Researcher: The binder covers a sheet face and neighbouring loops on the Ig-like V-type domain of human SLAM family member 6.

The target is: GESVTLPLEFPAGEKVNFITWLFNETSLAFIVPHETKSPEIHVTNPKQGKRLNFTQSYSLQLSNLKMEDTGSYRAQISTKTSAKLS

The starting nanobody is: EVQLVESGGGLVQPGGSLTLSCAASGFTFSSYTMAWYRQAPGKKRELVAGIRSDGNTHYMDSVKGRFTISRDNAKNSVYLQMNSLRAEDTAVYYCARLLSSTGGSPYDGHWGQGTLVTVSS

Co-folded model of the target and the binder:
């Protein structure tokens, strides 16, 4: 199957507290970055989660694409000083 | 063995309040981010709120301002205070632990059995 990488951009120099990836406005993955240890990740659907990977910048990678993967994808980013919707 | 046990669900009227609890065991609770998810009938499970080990919180827009997540590391518990409940909040609510990428597969989460919240007039 095919794969796709959905990019994520976030403010330079700000500490990111939370990242939420959404598929059709429903949670797909919940990511908590850490400065000194590995990030914490929870994927909402384990079956889909086996095809998901995240880059060091937390861009979403989805492999072995299926027709059911068609839809809208969005990321929400929350920082220590303010929350931003993307 | 990791266990997450949710409690506190029930039947409430719109505008009402309810407090959910999740008791955790089998891991170092204070080191992990915890989250609440919910699944309404016929719908996919969705994130509601999360709380980092340092106490920082995150809420989805649908519950922001109405729900409060908290934790008590001495009791190995996470809580969800739900206020101004609406019919759309009707769902089974699940407690979840986020996985460390160094502590196992990022795709294998642990869920409790869930606790049912019904908001009905």
């Amino acid at each position: 199957g095919e794969s796709v990488t959905l990019p994520l951009e976030f403010p330079a120099g700000e500490k990111v507290n939370f990242i939420t990836w959404l598929f059709n406005e429903t949670s797909l993955a919940f990511i908590v970055p850490h400065e000194t240890k590995s990030p914490e990740i929870h994927v909402t659907n384990p079956k889909q989660g086996k095809r998901l990977n995240f880059t060091q910048s937390y861009s979403l990678q989805l492999s072995n694409l299926k027709m059911e993967d068609t839809g809208s994808y969005r990321a929400q980013i929350s920082t220590k000083t303010s929350a931003k919707l993307s | 063995e990791v266990q997450l046990v949710e409690s506190g669900g029930g039947l409430v009227q719109p505008g009402g309040s309810l407090t959910l609890s999740c008791a955790a065991s089998g891991f170092t609770f204070s080191s992990y981010t915890m989250a609440w998810y919910r699944q309404a009938p016929g719908k996919k499970r969705e994130l509601v709120a999360g709380i980092r080990s340092d106490g920082n919180t995150h809420y989805m827009d649908s519950v922001k301002g109405r729900f409060t997540i908290s934790r008590d590391n001495a009791k190995n518990s996470v809580y969800l205070q739900m206020n101004s409940l609406r019919a759309e909040d009707t769902a089974v609510y699940y407690c979840a632990r986020l996985l460390s990428s160094t502590g196992g597969s990022p795709y294998d989460g642990h869920w409790g059995q869930g606790t049912l919240v019904t908001v009905s007039s």

What lies on that surface?

Modeller: Numbering each chain sequentially, without an antibody scheme, the target offers a hydrophobic patch at F18, F30 and V32, beside a strand carrying E40, I41 and H42. All structures and binding effects here are computed, not measured, and may be mistaken.

Researcher: Is the binder weaker or stronger with S to Y at position 100 and G to A at position 104, both in CDR3?

Modeller: Stronger, by prediction, so this becomes the best design so far. Serine only grazes the target, whereas tyrosine lies against its H34, K37, S38 and E40 and hydrogen-bonds to K37. Position 104 makes no lasting contact either way, so the ring's reach probably explains the gain, though neither mutation is isolated.

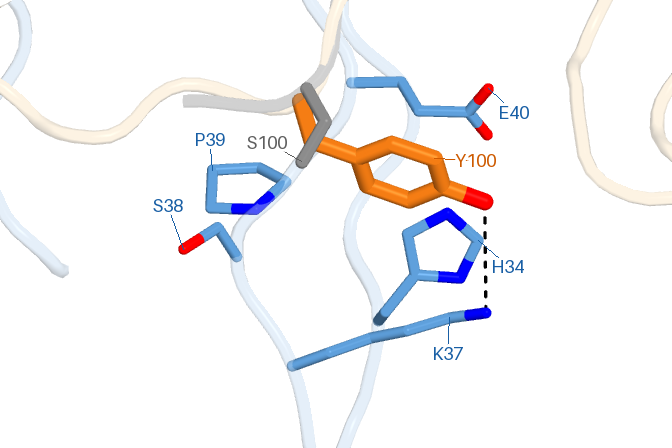
S to Y at position 100 beside target H34, K37, S38 and E40, with the old side chain gray, the new orange and the target blue. These views use one predicted model apiece and draw its polar contacts as dashes; the text goes by what most predictions agree on, which may be fewer bonds.

Researcher: Is adding T to Y at position 102 and G to Y at position 109 deleterious?

Modeller: No, it is predicted to be neutral, and neither is kept. Both CDR3 positions gain contacts they lacked: binder Y102 meets target S38, and binder Y109 meets target H42, V43 and P46. Binder Y100 loses target S38, however, perhaps offsetting them.

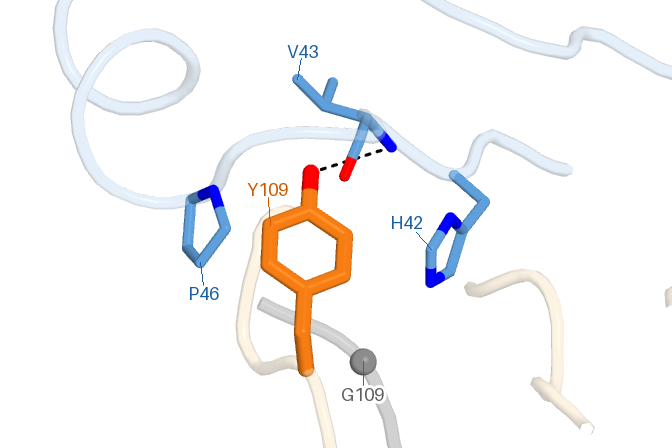
G to Y at position 109, with target H42, V43 and P46.

Researcher: Does the mutant with G to N at position 50 and L to S at position 98 lose or gain affinity?

Modeller: It loses heavily in the prediction and is dropped. Binder L98 normally nestles against target F30, V32 and E40 through H42, while G50 in CDR2 skims target F30. The mutant cannot be placed reliably, so lost hydrophobic packing and crowding by asparagine are only possibilities.

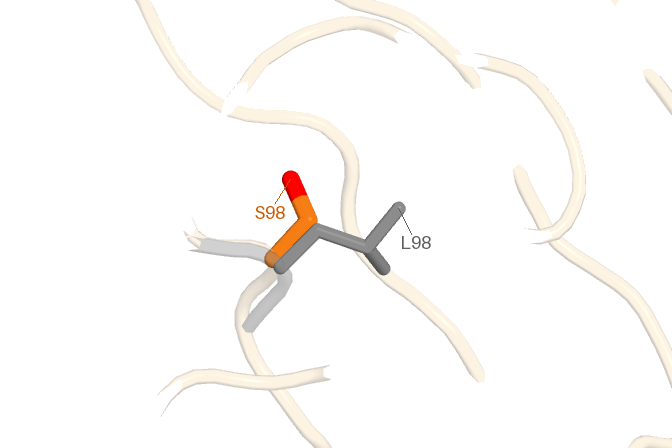
L to S at position 98, with the old binder overlaid on the new pose.

Researcher: Should T to I at position 33 with R to H at position 52 enhance or reduce affinity?

Modeller: It is expected to reduce it sharply, so both are discarded. T33 in CDR1 hydrogen-bonds to target E40. R52 in CDR2 bonds to target N17 and rests on F18 and V32. No dependable structure emerges, but isoleucine's missing hydroxyl or histidine's shorter reach could be responsible.

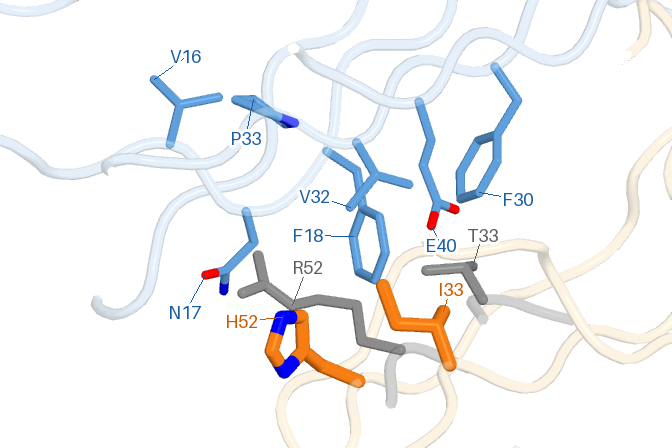
T to I at position 33 and R to H at position 52, with target N17, F18, V32 and E40.

Researcher: Weaker or stronger with Y to H at position 32 and T to R at position 33?

Modeller: Far weaker, as modelled, and not retained. Binder Y32 hardly reaches target E40, so suspicion falls on replacing its neighbour T33. Arginine complements glutamate's charge but may not fit where threonine does; the mutant's placement is too uncertain to tell.

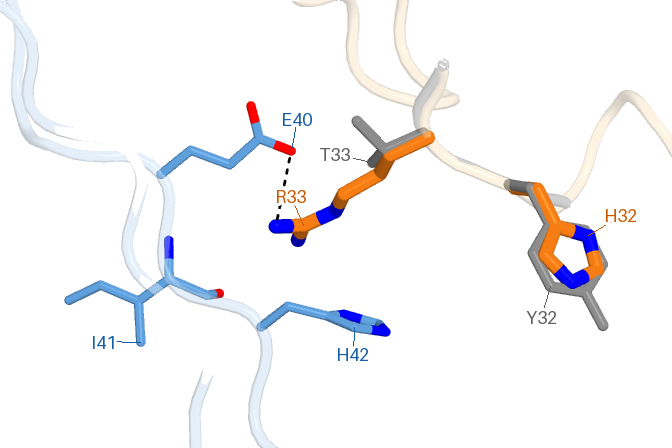
Y to H at position 32 and T to R at position 33 near target E40, I41 and H42, with the old binder overlaid on the new pose.

Researcher: Is L to S at position 99 with G to R at position 103 deleterious?

Modeller: No, it is predicted to be advantageous, and both carry forward. Binder position 99 bonds backbone to backbone with target I41 whichever side chain it has, and 103 has no stable contact before or after. At target H42, a backbone hydrogen bond from binder R97 appears as one from binder Y37 disappears. These contacts leave the gain unexplained.

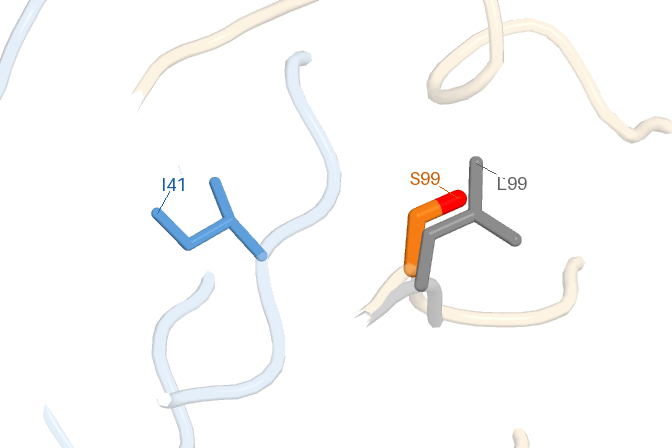
L to S at position 99, with target I41.

Researcher: On this new background, does T to Y at position 102 with G to Y at position 109 lose or gain affinity?

Modeller: It loses predicted affinity and is set aside. From previously unengaged positions, binder Y102 reaches target S38 and P39, and binder Y109 hydrogen-bonds to the backbone of target I41 and V43. Binder R97 loses its bond to target H42, so accommodating the rings may disturb the loop.

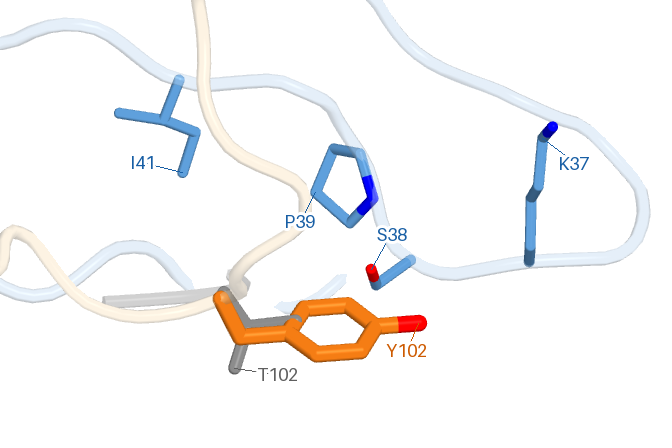
T to Y at position 102, with target K37, S38, P39 and I41.

Researcher: Is L to S at position 98 with D to Y at position 108 affinity-enhancing or affinity-reducing?

Modeller: It is expected to be slightly reducing, so neither stays. Serine gives up leucine's packing against target V32, I41 and H42 but hydrogen-bonds to E40, while binder position 108 newly touches target I41. This milder loss suggests that asparagine at 50 contributed to the earlier collapse, though the backgrounds differ.

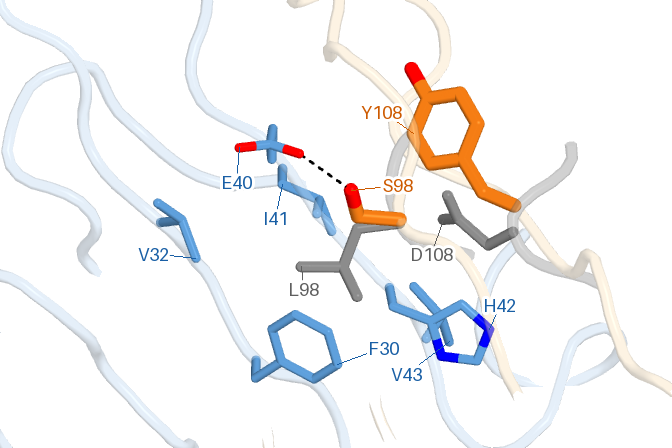
L to S at position 98 and D to Y at position 108, with target F30, V32 and E40 through V43.

Researcher: Weaker or stronger with T to K at position 33 and H to W at position 58?

Modeller: Much weaker, by prediction, and rejected. Binder H58 normally sits against target F18 and F30 and hydrogen-bonds to T20. Without a trustworthy pose, tryptophan's bulk remains a suspect, but replacing binder T33 again accompanies a large loss.

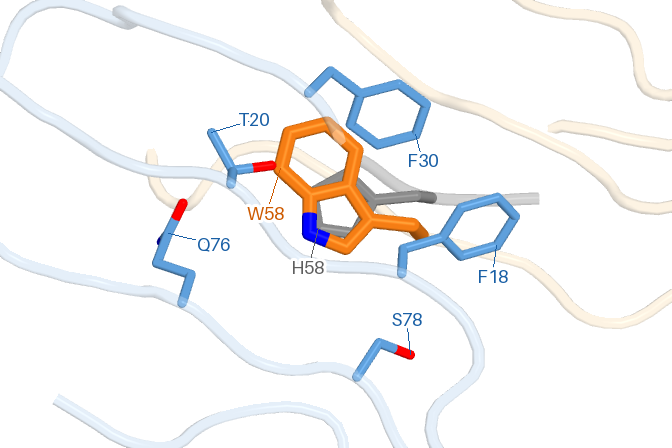
H to W at position 58, with target F18, T20 and F30.

Researcher: Is N to I at position 56 with H to Y at position 58 deleterious?

Modeller: No, it is computed to be slightly advantageous, making this the best design so far. In CDR2, isoleucine keeps asparagine's contact with target F18 and adds N17. Tyrosine still covers target F18 and F30 but gives up histidine's bond to T20. Together they may better suit this aromatic patch.

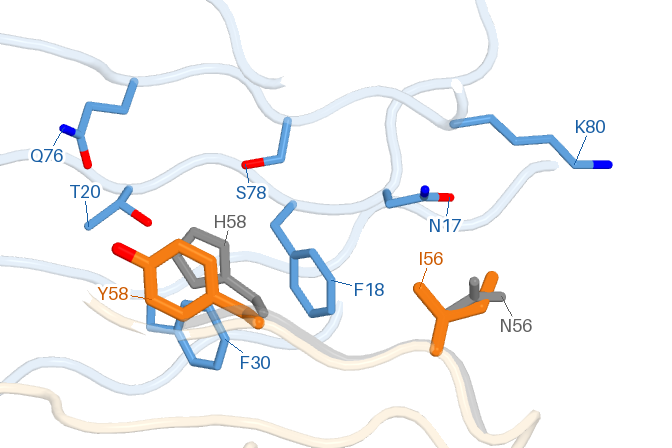
N to I at position 56 and H to Y at position 58, with target N17, F18, T20 and F30.

Researcher: Does T to Y at position 102 with D to E at position 108 lose or gain affinity?

Modeller: It loses a little in the prediction and is not adopted. Tyrosine extends threonine's contact with target P39 to S38 and Q56, while neither acid at 108 engages. Binder Y100 loses target S38, so the tyrosines may compete.

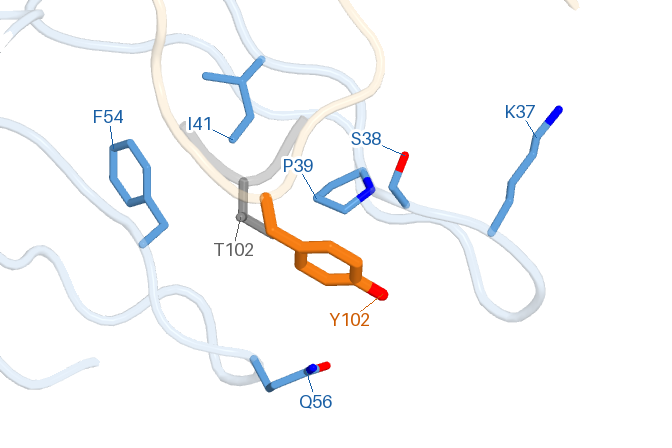
T to Y at position 102, with target S38, P39 and Q56.

Researcher: Should S to G at position 101 with G to Y at position 109 enhance or reduce affinity?

Modeller: It is expected to do neither, so the best design so far stands. Glycine preserves serine's backbone bond to target P39, which needs no side chain, and position 109 finds no steady partner with either residue.

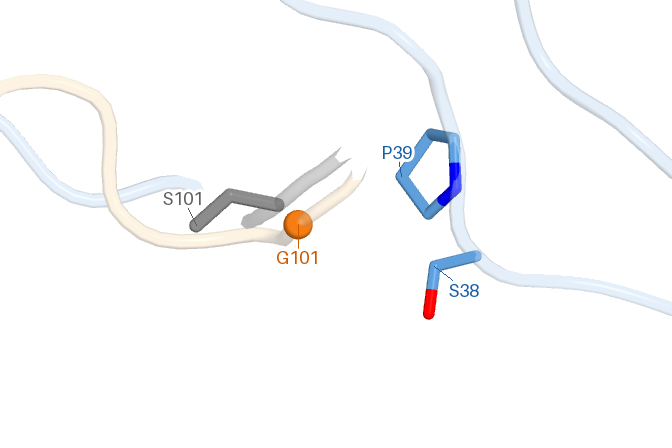
S to G at position 101, with target S38 and P39.

Researcher: Weaker or stronger with T to F at position 57 and R to E at position 103?

Modeller: Neither, as modelled, and nothing is kept. Both residues at binder position 57 merely brush target F18. Glutamate drops the contact arginine now makes with target N53, suggesting that it matters little.

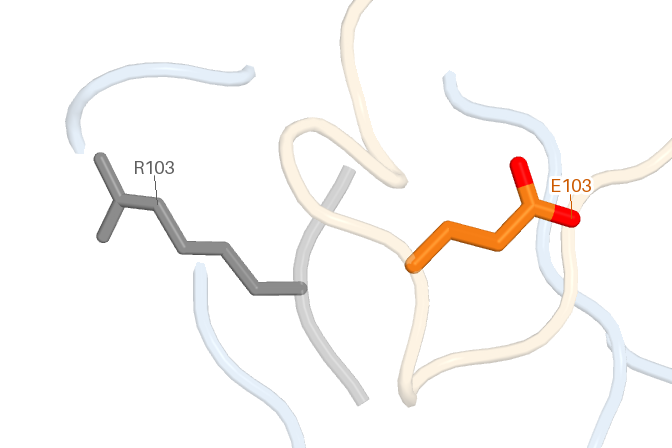
R to E at position 103, with the old binder overlaid on the new pose.

Researcher: Is Y to H at position 58 with Y to S at position 100 deleterious?

Modeller: Yes, it is predicted to be, so both tyrosines stay. Histidine keeps target F18 and F30 and recovers the bond to T20, whereas serine surrenders tyrosine's packing and its bond to target K37. That points to position 100, without isolating it.

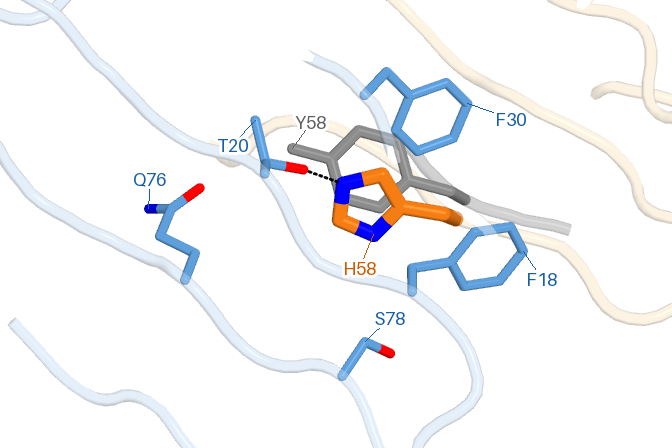
Y to H at position 58, with target F18, T20 and F30.

Researcher: Does R to L at position 52 with R to E at position 103 lose or gain affinity?

Modeller: It suffers a large predicted loss and is discarded. Leucine cannot make arginine's hydrogen bonds to target N17, and the binder shifts, putting it against target T20 and F30. Glutamate at 103 again loses target N53 but was tolerated earlier, implicating position 52.

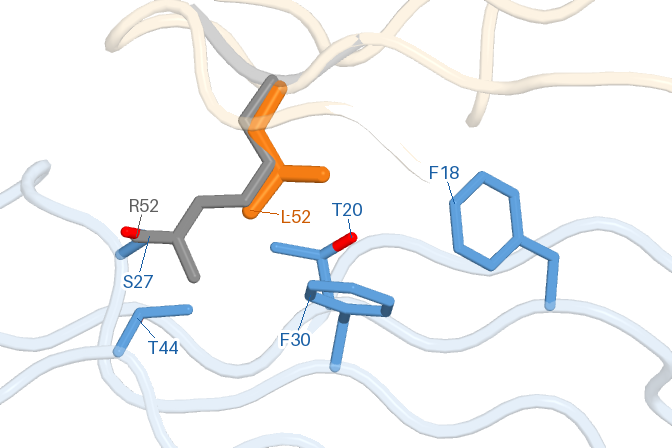
R to L at position 52 near target F18, T20 and F30, with the old binder overlaid on the new pose.

Researcher: Is T to Y at position 57 with Y to L at position 58 affinity-enhancing or affinity-reducing?

Modeller: It is expected to be neither, and is not carried forward. Where threonine skimmed target F18, tyrosine lies along target K84 through S86, bonding to their backbone without evident net benefit. Leucine at 58 still covers target F18 and F30, so a ring may be dispensable there.

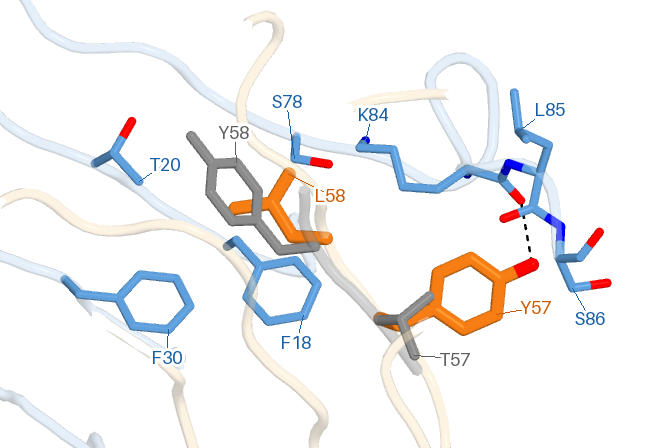
T to Y at position 57 and Y to L at position 58, with target F18, F30 and K84 through S86.

Researcher: Which design is best overall?

Modeller: The binder carrying I56, Y58, S99, Y100, R103 and A104. It is predicted to bind far better than the start, with moderate confidence in its interface.

Its sequence is: EVQLVESGGGLVQPGGSLTLSCAASGFTFSSYTMAWYRQAPGKKRELVAGIRSDGITYYMDSVKGRFTISRDNAKNSVYLQMNSLRAEDTAVYYCARLSYSTRASPYDGHWGQGTLVTVSS

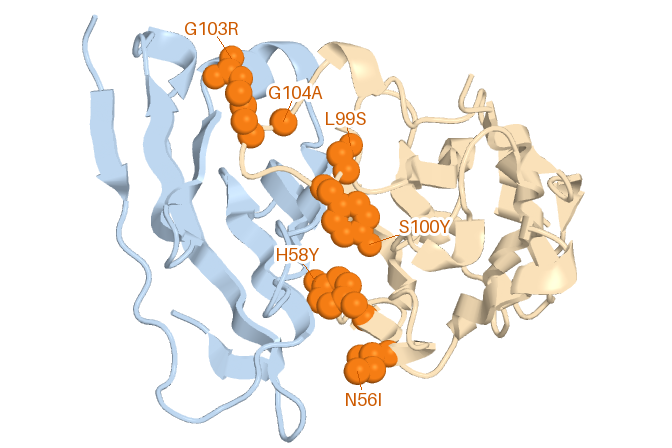
The final complex, with the target pale blue, the binder pale orange and side chains that differ from the start as orange spheres.

Researcher: What does this target want from a binder?

Modeller: The predictions favor small, hydroxyl-bearing threonine at 33 for target E40, long, hydrogen-bonding arginine at 52 for target N17, and leucine at 98 against target F30 and V32. They also favor tyrosine at 100 against the target's K37 loop and, more mildly, hydrophobic side chains at 56 and 58 over target F18. Binder positions 99 and 101 bond through their backbones, so small residues appear sufficient.

They argue against replacing binder T33 or R52, and possibly against enlarging G50, although every mutation comes paired with another. Mutants with tyrosine at 102 or 109 bring no predicted gain, even when they touch more of the target.